User: I want to learn what makes a small binder better against an ACT domain-containing protein from Virgisporangium aliadipatigenens, working through one substitution at a time. Here are the two sequences.
Target: MFGMLLQRVLLRLPDRPGSLGRVTMLMGRLGVDIHQVRVLARDGAHATDEFVVAVPGPVVGGCLVELLEEVEDVRVLGTWPVEESDDEWWPTPEKKAAPA
Starting binder: SMRIGDFEVTIDKDKNEIFVEHLRTGDSVFVERIKKGQYVFNLYPKQSPEAMAEALNVVEMLI

Computed backbone of the complex, before any changes:
Amino acid sequence: MFGMLLQRVLLRLPDRPGSLGRVTMLMGRLGVDIHQVRVLARDGAHATDEFVVAVPGPVVGGCLVELLEEVEDVRVLGTWPVEESDDEWWPTPEKKAAPA
Amino acid sequence: SMRIGDFEVTIDKDKNEIFVEHLRTGDSVFVERIKKGQYVFNLYPKQSPEAMAEALNVVEMLI
Repeated sequence: MFGMLLQRVLLRLPDRPGSLGRVTMLMGRLGVDIHQVRVLARDGAHATDEFVVAVPGPVVGGCLVELLEEVEDVRVLGTWPVEESDDEWWPTPEKKAAPA
Repeated sequence: SMRIGDFEVTIDKDKNEIFVEHLRTGDSVFVERIKKGQYVFNLYPKQSPEAMAEALNVVEMLI
């Protein structure tokens, strides 16, 4: 049995309010813990966002991709595993404390 | 700061930061603008995935 798996998920989604919320709600329902979202590009029609997430196992990881592909105007551009100690592609930034 | 619906919103334009916090649940998002069109969102869930999704909707309206 595997514990939480760190994944980088690259999505293309509509560049309008509500798009990010729908995706994050889906992730939450699957028990996926979202650490960060990086907005890499926006053009008014679409955004390219990278999610750093903890997935509770490979079965849930597969379900996540399948379900994300079913969301209107959302496309999964890629997924990559992330190992905290050996991450050479996109180091997980230390999470800042919330402002006072 | 300002209030947008159930959220307290703090914008610091000098630091390129936005903080959005749900007033009842404490779920919050801290946003840093790296440059035009590029952001990092740090999510701080506490009680409600729905409140988090709503907080992200508020962030999307502001950026």
How does the starting design sit?

Reply: First, a caution: every pose and every ranking here comes from a structure prediction model, and no assay has tested any of it.

In the modelled complex, the binder's last strand, residues 38 to 44, runs along a target strand. Binder Tyr39 and Phe41 pair backbone to backbone with target Val39 and Val37, and binder Leu43 packs on target Ile34. The binder's helix lies over a target helix and the loop before it: Leu56 packs on Leu20 and Thr24, Asn57 bonds to the backbone of Gly18, and Glu60 and Met61 pack on Pro17. At the other edge, binder Phe19, Phe30, Glu32 and Tyr44 meet the target's tail, around Lys96 to Pro99.

User: Start at the end of the helix, with methionine 61 to isoleucine. Would one anticipate this candidate to bind the target less well than the running best, which for now is the starting design?

Reply: No, comparable binding is predicted, so the starting design stays. Met61 packs on target Pro17, and Ile61 does the same. Both side chains are hydrophobic, which probably explains why the swap costs little. The model also drops the salt bridge between binder Glu32 and target Lys96, without a visible penalty in the ranking.

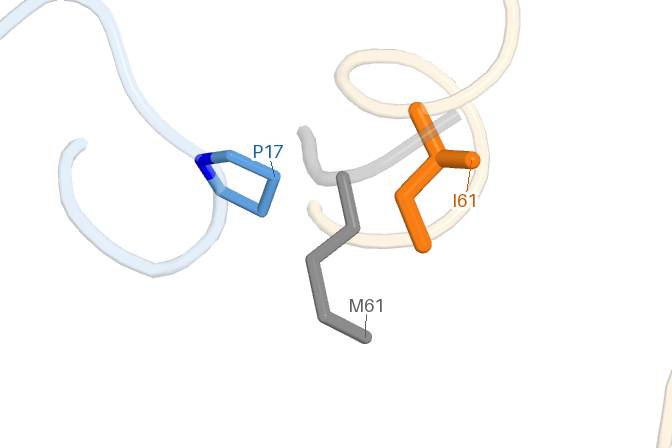
Met61 to isoleucine on the binder, old side chain in gray and new one in orange, with target Pro17 in blue. The close-ups each come from a single predicted structure, whose polar contacts are dashed; a bond that most other predictions lack is treated as absent in the text.

User: Next, the binder's last strand. True or false: compared with the running best, leucine 43 to phenylalanine changes binding to the target very little.

Reply: False; binding is predicted to deteriorate, and Leu43 stays. Oddly, the new residue touches more. Leu43 packs on target Ile34, while Phe43 packs on Thr24, Ile34, His35, Gln36 and Val37. Elsewhere, binder Phe19 and Phe30 both lose target Pro99. Phenylalanine is larger than leucine, so it may crowd this spot, but the contacts alone don't settle the matter.

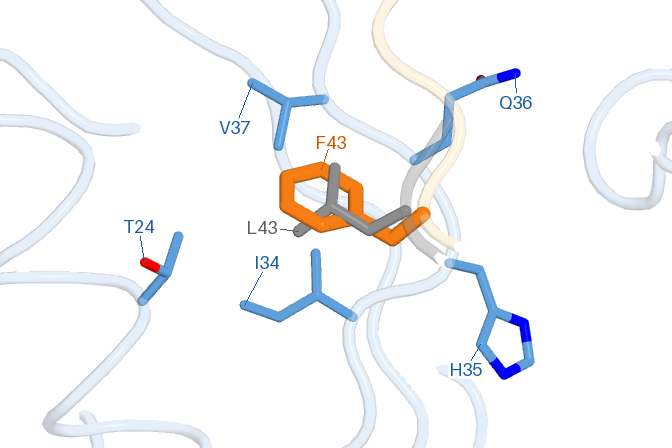
Leu43 to phenylalanine, with target Thr24, Ile34, His35, Gln36 and Val37.

User: Back on the helix, does glutamate 50 to threonine do anything to binding at all?

Reply: Not really; the model calls it neutral, and Glu50 is kept. Glu50 packs on target Met25, whereas the shorter Thr50 only grazes it. Since losing most of that contact changes so little, the packing on Met25 is probably worth little in the prediction.

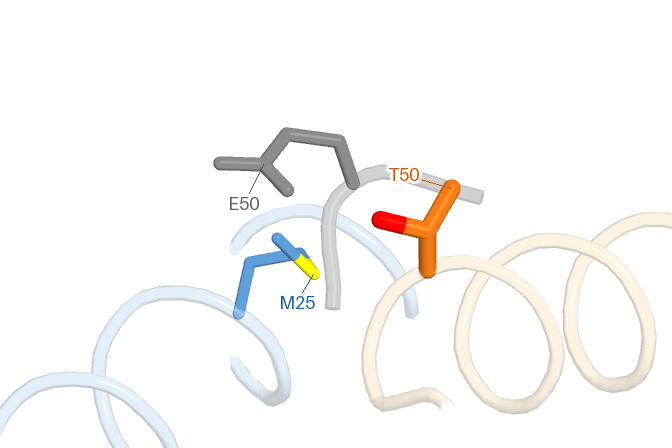
Glu50 to threonine, with target Met25.

User: Now the edge near the target's tail. Statement: phenylalanine 30 to glutamate would impair recognition of the target. True?

Reply: True, recognition is predicted to be impaired, and the substitution is dropped. Phe30 packs on target Lys96 and Pro99. A negative charge near a lysine might sound attractive, yet Glu30 makes no lasting contact with the target. The likely loss is the hydrophobic, aromatic surface that Phe30 lays against the tail.

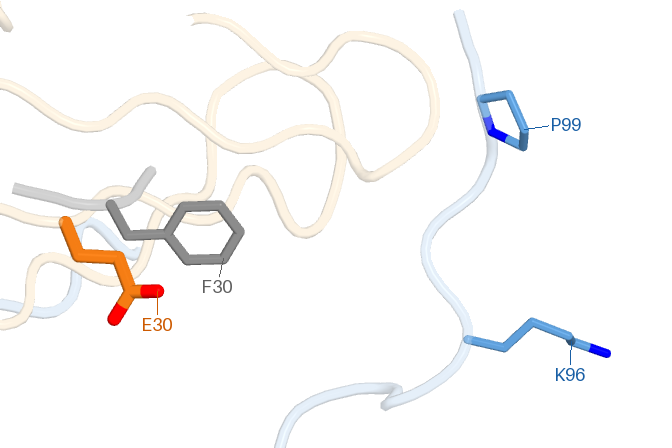
Phe30 to glutamate, with target Lys96 and Pro99.

User: Consider asparagine 57 to aspartate, on the helix. Would one anticipate this candidate to bind the target less well than the running best?

Reply: No, comparable binding is predicted, and the starting design remains the running best. The side chain of Asn57 hydrogen-bonds to the backbone of target Gly18, and Asp57 keeps that bond. The two side chains are close in size and both polar, so it seems the added negative charge is tolerated here.

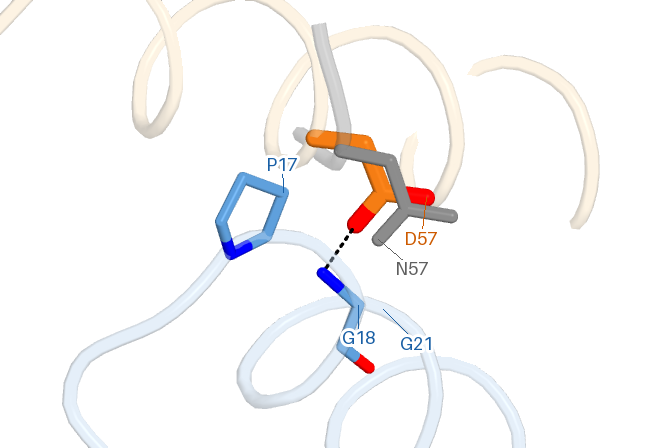
Asn57 to aspartate, with target Pro17, Gly18 and Gly21.

User: Return to position 50. True or false: compared with the running best, glutamate 50 to alanine changes binding to the target very little.

Reply: True, as far as the model can tell, and nothing is carried forward. Ala50 has only a marginal contact with target Met25, where Glu50 packs on it. Threonine gave the same picture. Taken together, the two candidates suggest that neither the charge nor the length of Glu50 matters much.

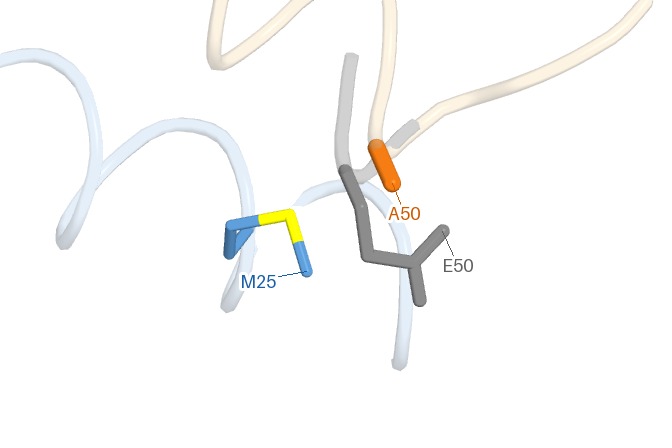
Glu50 to alanine, with target Met25.

User: On the last strand again, does tyrosine 39 to arginine do anything to binding at all?

Reply: Yes, it is predicted to weaken it severely, so Tyr39 stays. Tyr39 packs on target Val39 and pairs with it backbone to backbone. With Arg39, the model can't place the binder reliably, so there are no new contacts to interpret. One plausible reason is that arginine brings a charge and no aromatic ring to a spot facing a valine.

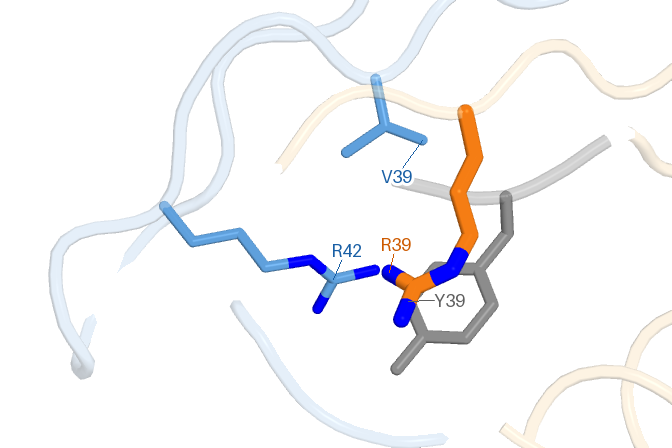
Tyr39 to arginine, with target Val39 and Arg42.

User: Proline 49 sits at the start of the helix. Statement: proline 49 to arginine would impair recognition of the target. True?

Reply: Not true; recognition is predicted to improve, and by a large margin. This substitution is carried forward, so the running best now has Arg49. Pro49 has no lasting contact with the target, while Arg49 packs on target Gly28. A longer, polar side chain can probably reach a surface that proline leaves unused. The gain comes even though binder Tyr44 loses its packing on target Ala98.

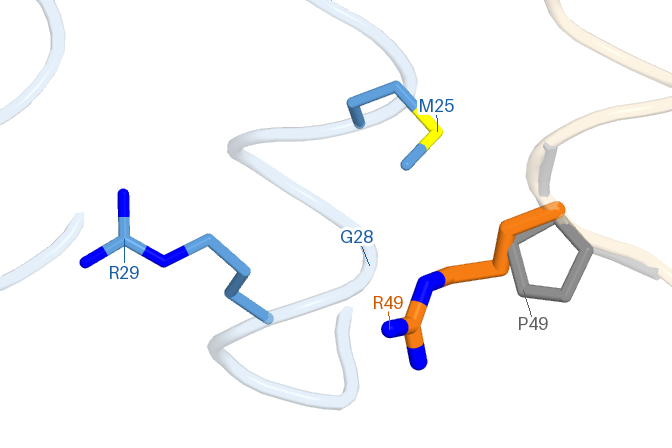
Pro49 to arginine, with target Met25, Gly28 and Arg29.

User: With Arg49 in place, take leucine 56 to isoleucine. Would one anticipate this candidate to bind the target less well than the running best?

Reply: Yes, the model predicts weaker binding, and Leu56 is retained. The local contacts don't explain it: Leu56 packs on target Leu20 and Thr24, and Ile56 keeps both and adds Gly21. The one loss stands elsewhere, where binder Leu43 no longer pairs backbone to backbone with target His35. Whether that drives the result is unclear.

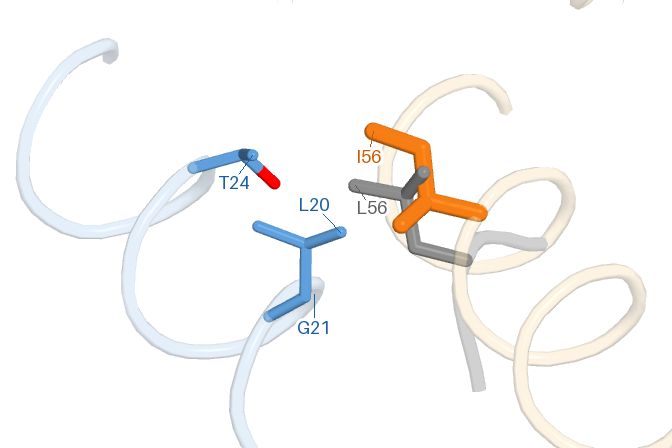
Leu56 to isoleucine, with target Leu20, Gly21 and Thr24.

User: Position 43 once more. True or false: compared with the running best, leucine 43 to aspartate changes binding to the target very little.

Reply: False; binding is predicted to deteriorate badly, and the running best is unchanged. Leu43 packs on target Ile34 and pairs with His35 through the backbone. With Asp43 the model finds no pose it trusts. A charged side chain is a poor partner for isoleucine, which likely accounts for much of the damage.

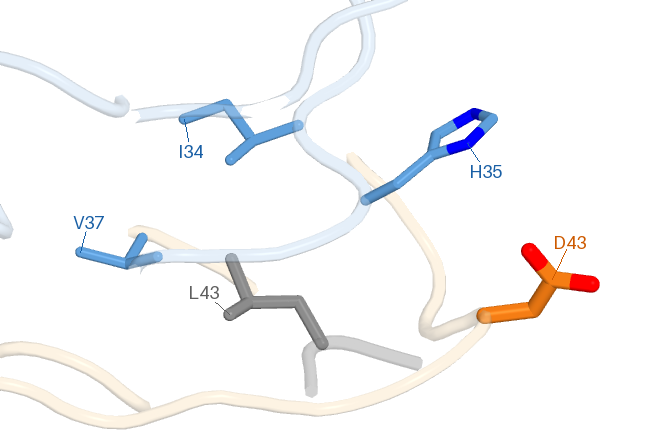
Leu43 to aspartate, with target Ile34, His35 and Val37.

User: And something closer to leucine: does leucine 43 to isoleucine do anything to binding at all?

Reply: Yes, it is predicted to weaken it, again by a large margin, so Leu43 remains. Ile43 still packs on target Ile34 and adds packing on His35, but the backbone pairing with His35 is gone. Leucine and isoleucine are both hydrophobic and equal in size, so hydrophobicity can't be the whole story. The lost pairing may contribute, though the contacts don't prove it.

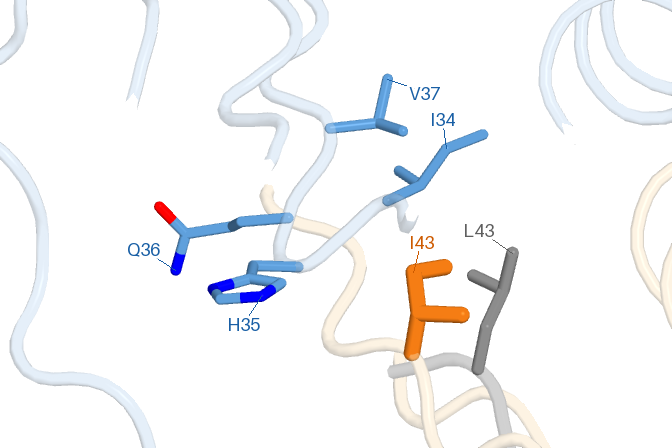
Leu43 to isoleucine, with target Ile34, His35, Gln36 and Val37.

User: Moving to the middle of that strand. Statement: phenylalanine 41 to glutamine would impair recognition of the target. True?

Reply: True, recognition is predicted to be impaired, and heavily; Phe41 is kept. Phe41 packs on target Leu20, Val37 and Val39, and pairs with Val37 backbone to backbone. With Gln41, no dependable pose emerges. The probable reason is that a polar side chain can't replace an aromatic one among three hydrophobic neighbors.

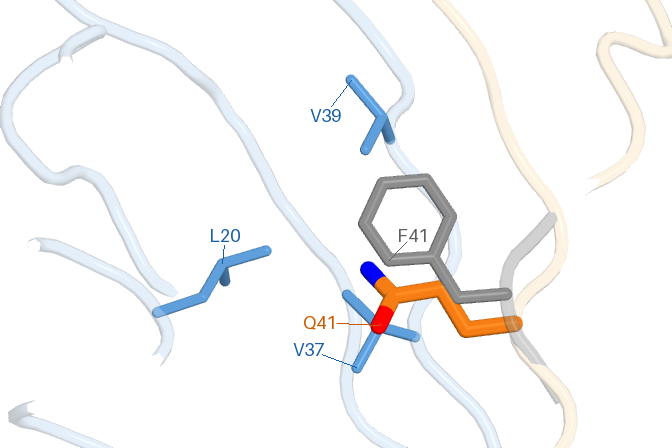
Phe41 to glutamine, with target Leu20, Val37 and Val39.

User: Try position 39 with an uncharged residue, tyrosine 39 to glutamine. Would one anticipate this candidate to bind the target less well than the running best?

Reply: Yes, the model predicts much weaker binding, and Tyr39 stays. This candidate is informative because Gln39 keeps the backbone pairing with target Val39 and loses only the side-chain packing on it. Arginine failed here too, so charge is not the only problem. Both replacements lack the aromatic ring, which is probably what the position needs.

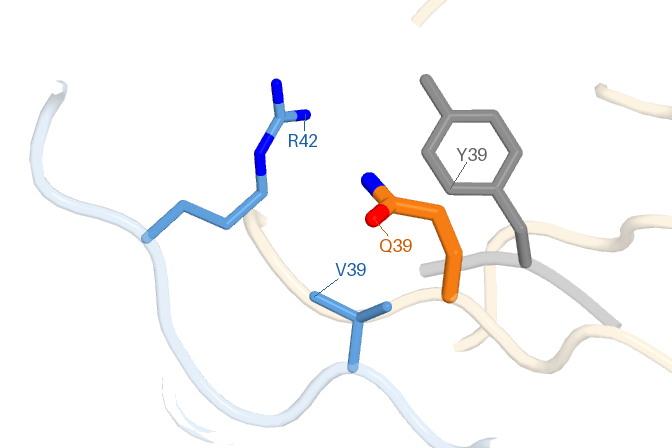
Tyr39 to glutamine, with target Val39 and Arg42.

User: In the loop just before the strand, true or false: compared with the running best, glycine 37 to aspartate changes binding to the target very little.

Reply: False; binding is predicted to improve. The substitution is carried forward, so the running best now has Asp37 as well as Arg49. Gly37 only skims target residues Val39 to Arg42. Asp37 packs on Arg42 and forms a salt bridge with it. Opposite charges meeting at a spot where glycine offers no side chain is the likely source of the gain.

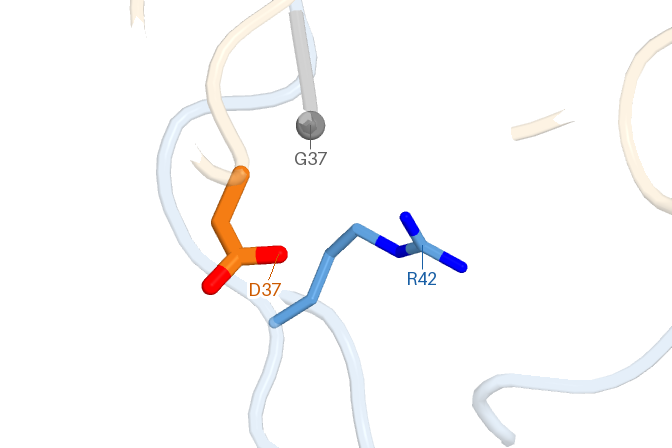
Gly37 to aspartate, with target Arg42.

User: Back to the newer residue at the start of the helix. Does arginine 49 to glutamine do anything to binding at all?

Reply: Not really; it is predicted to be neutral, and Arg49 is retained. Arg49 packs on target Gly28 and bonds to its backbone. Gln49 also packs on Gly28, adds Met25, and bonds to the backbone of Thr24 instead. The positive charge therefore seems dispensable, and a polar side chain long enough to reach the target may be what counts.

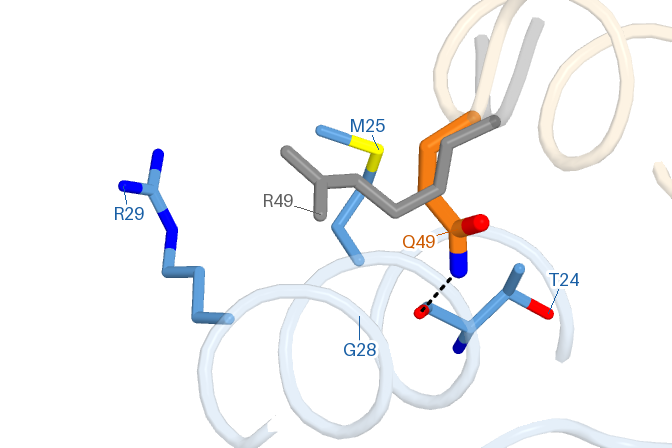
Arg49 to glutamine, with target Thr24, Met25, Gly28 and Arg29.

User: Near the other end of the helix, consider this statement: glutamate 60 to glutamine would impair recognition of the target. True?

Reply: Not true; recognition is predicted to improve. Gln60 joins Arg49 and Asp37 in the running best. Glu60 packs on target Pro17 and Leu20 and bonds to the backbone of Gly18, Ser19 and Leu20. Gln60 keeps the packing, extends it to Arg16, and bonds to the backbone of Arg16, Gly18 and Leu20 and to Ser19 itself. An uncharged amide can both give and accept hydrogen bonds, which probably suits this loop.

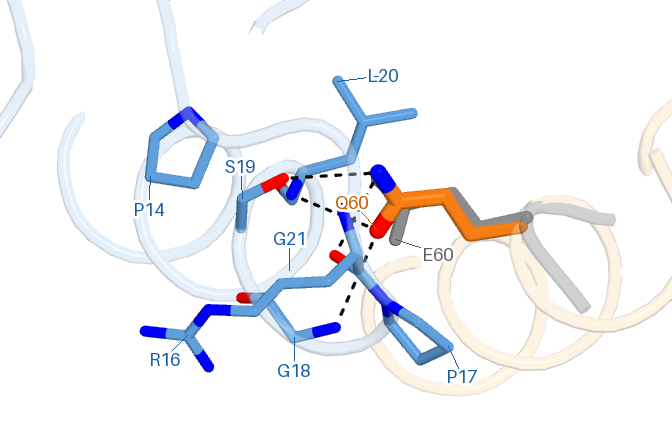
Glu60 to glutamine, with target Pro14, Arg16, Pro17, Gly18, Ser19, Leu20 and Gly21.

User: On the strand, take valine 40 to aspartate. Would one anticipate this candidate to bind the target less well than the running best?

Reply: Yes, the prediction is for weaker binding, and Val40 stays. Val40 packs on target Gln36 and Trp90. Asp40 gives up both and gains a salt bridge with Arg38. The new charge pair apparently doesn't repay the lost hydrophobic packing, although binder Leu43 also loses its backbone pairing with target His35, which may add to the cost.

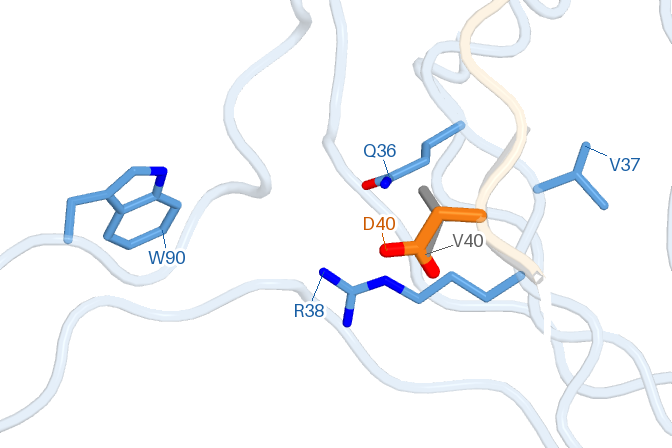
Val40 to aspartate, with target Gln36, Val37, Arg38 and Trp90.

User: Two residues along, true or false: compared with the running best, asparagine 42 to lysine changes binding to the target very little.

Reply: False; binding is predicted to deteriorate, so Asn42 is kept. Asn42 hydrogen-bonds to target Gln36. Lys42 loses that bond and packs on Pro91 instead. Contacts with the tail thin out as well: binder Phe19 and Phe30 lose Pro99, and Tyr44 loses its bond to the backbone of Lys96. Swapping a small polar partner for a long, charged one is the likely fault.

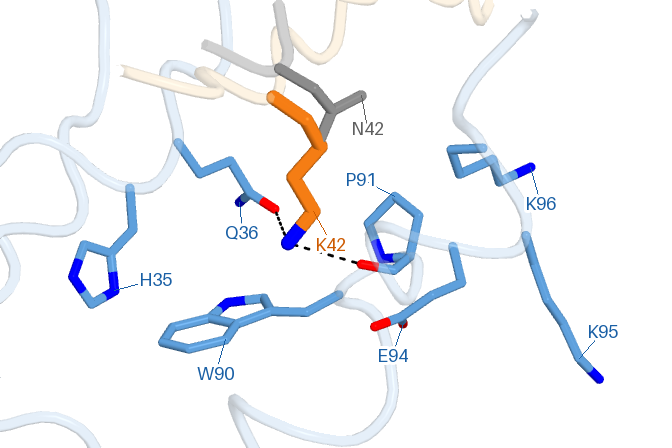
Asn42 to lysine, with target His35, Gln36, Trp90, Pro91, Glu94, Lys95 and Lys96.

User: So where does that leave the design?

Reply: The overall best is the starting design with three substitutions: proline 49 to arginine, glycine 37 to aspartate and glutamate 60 to glutamine. It is predicted to bind far better than the start, and the model is confident of its interface.
Final binder: SMRIGDFEVTIDKDKNEIFVEHLRTGDSVFVERIKKDQYVFNLYPKQSREAMAEALNVVQMLI

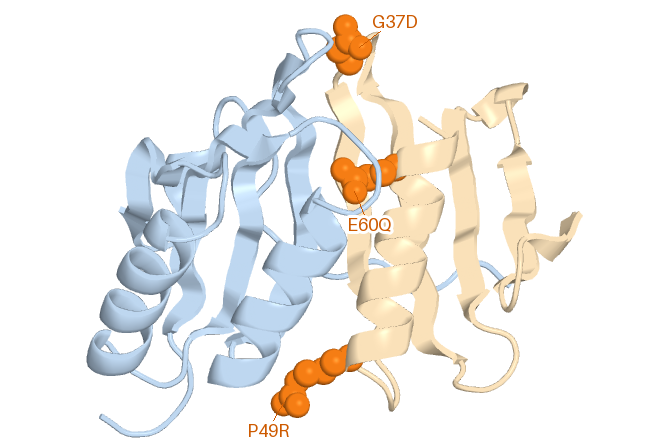
The whole final complex, target in pale blue and binder in pale orange, with the side chains that differ from the start as orange spheres.

User: What does this target want from a binder, then?

Reply: The predictions favor a binder strand laid along target residues 34 to 40, with its hydrophobic side chains left intact. Position 39 wants an aromatic ring against Val39, since arginine and glutamine both fail. Phe41 belongs among Leu20, Val37 and Val39, and glutamine is no substitute. Position 43 wants leucine specifically: phenylalanine, isoleucine and aspartate all fall short, for reasons the contacts only partly show. Val40 is better left hydrophobic, and Asn42 better left small and polar. Near the tail, Phe30 should stay aromatic rather than become acidic.

On the helix, Leu56 is preferred to isoleucine, while positions 50, 57 and 61 tolerate the changes tried. The gains come from polar side chains at the rim: a long one at 49, where arginine and glutamine do equally well, an aspartate at 37 facing Arg42, and a glutamine at 60 over the loop from Arg16 to Leu20.

What to avoid is putting charged or polar residues in place of the strand's hydrophobic ones. A new salt bridge is predicted to help where glycine offered nothing, at 37, but not where it replaces useful packing, at 40. Nor is a longer list of contacts a guarantee, as phenylalanine at 43 shows.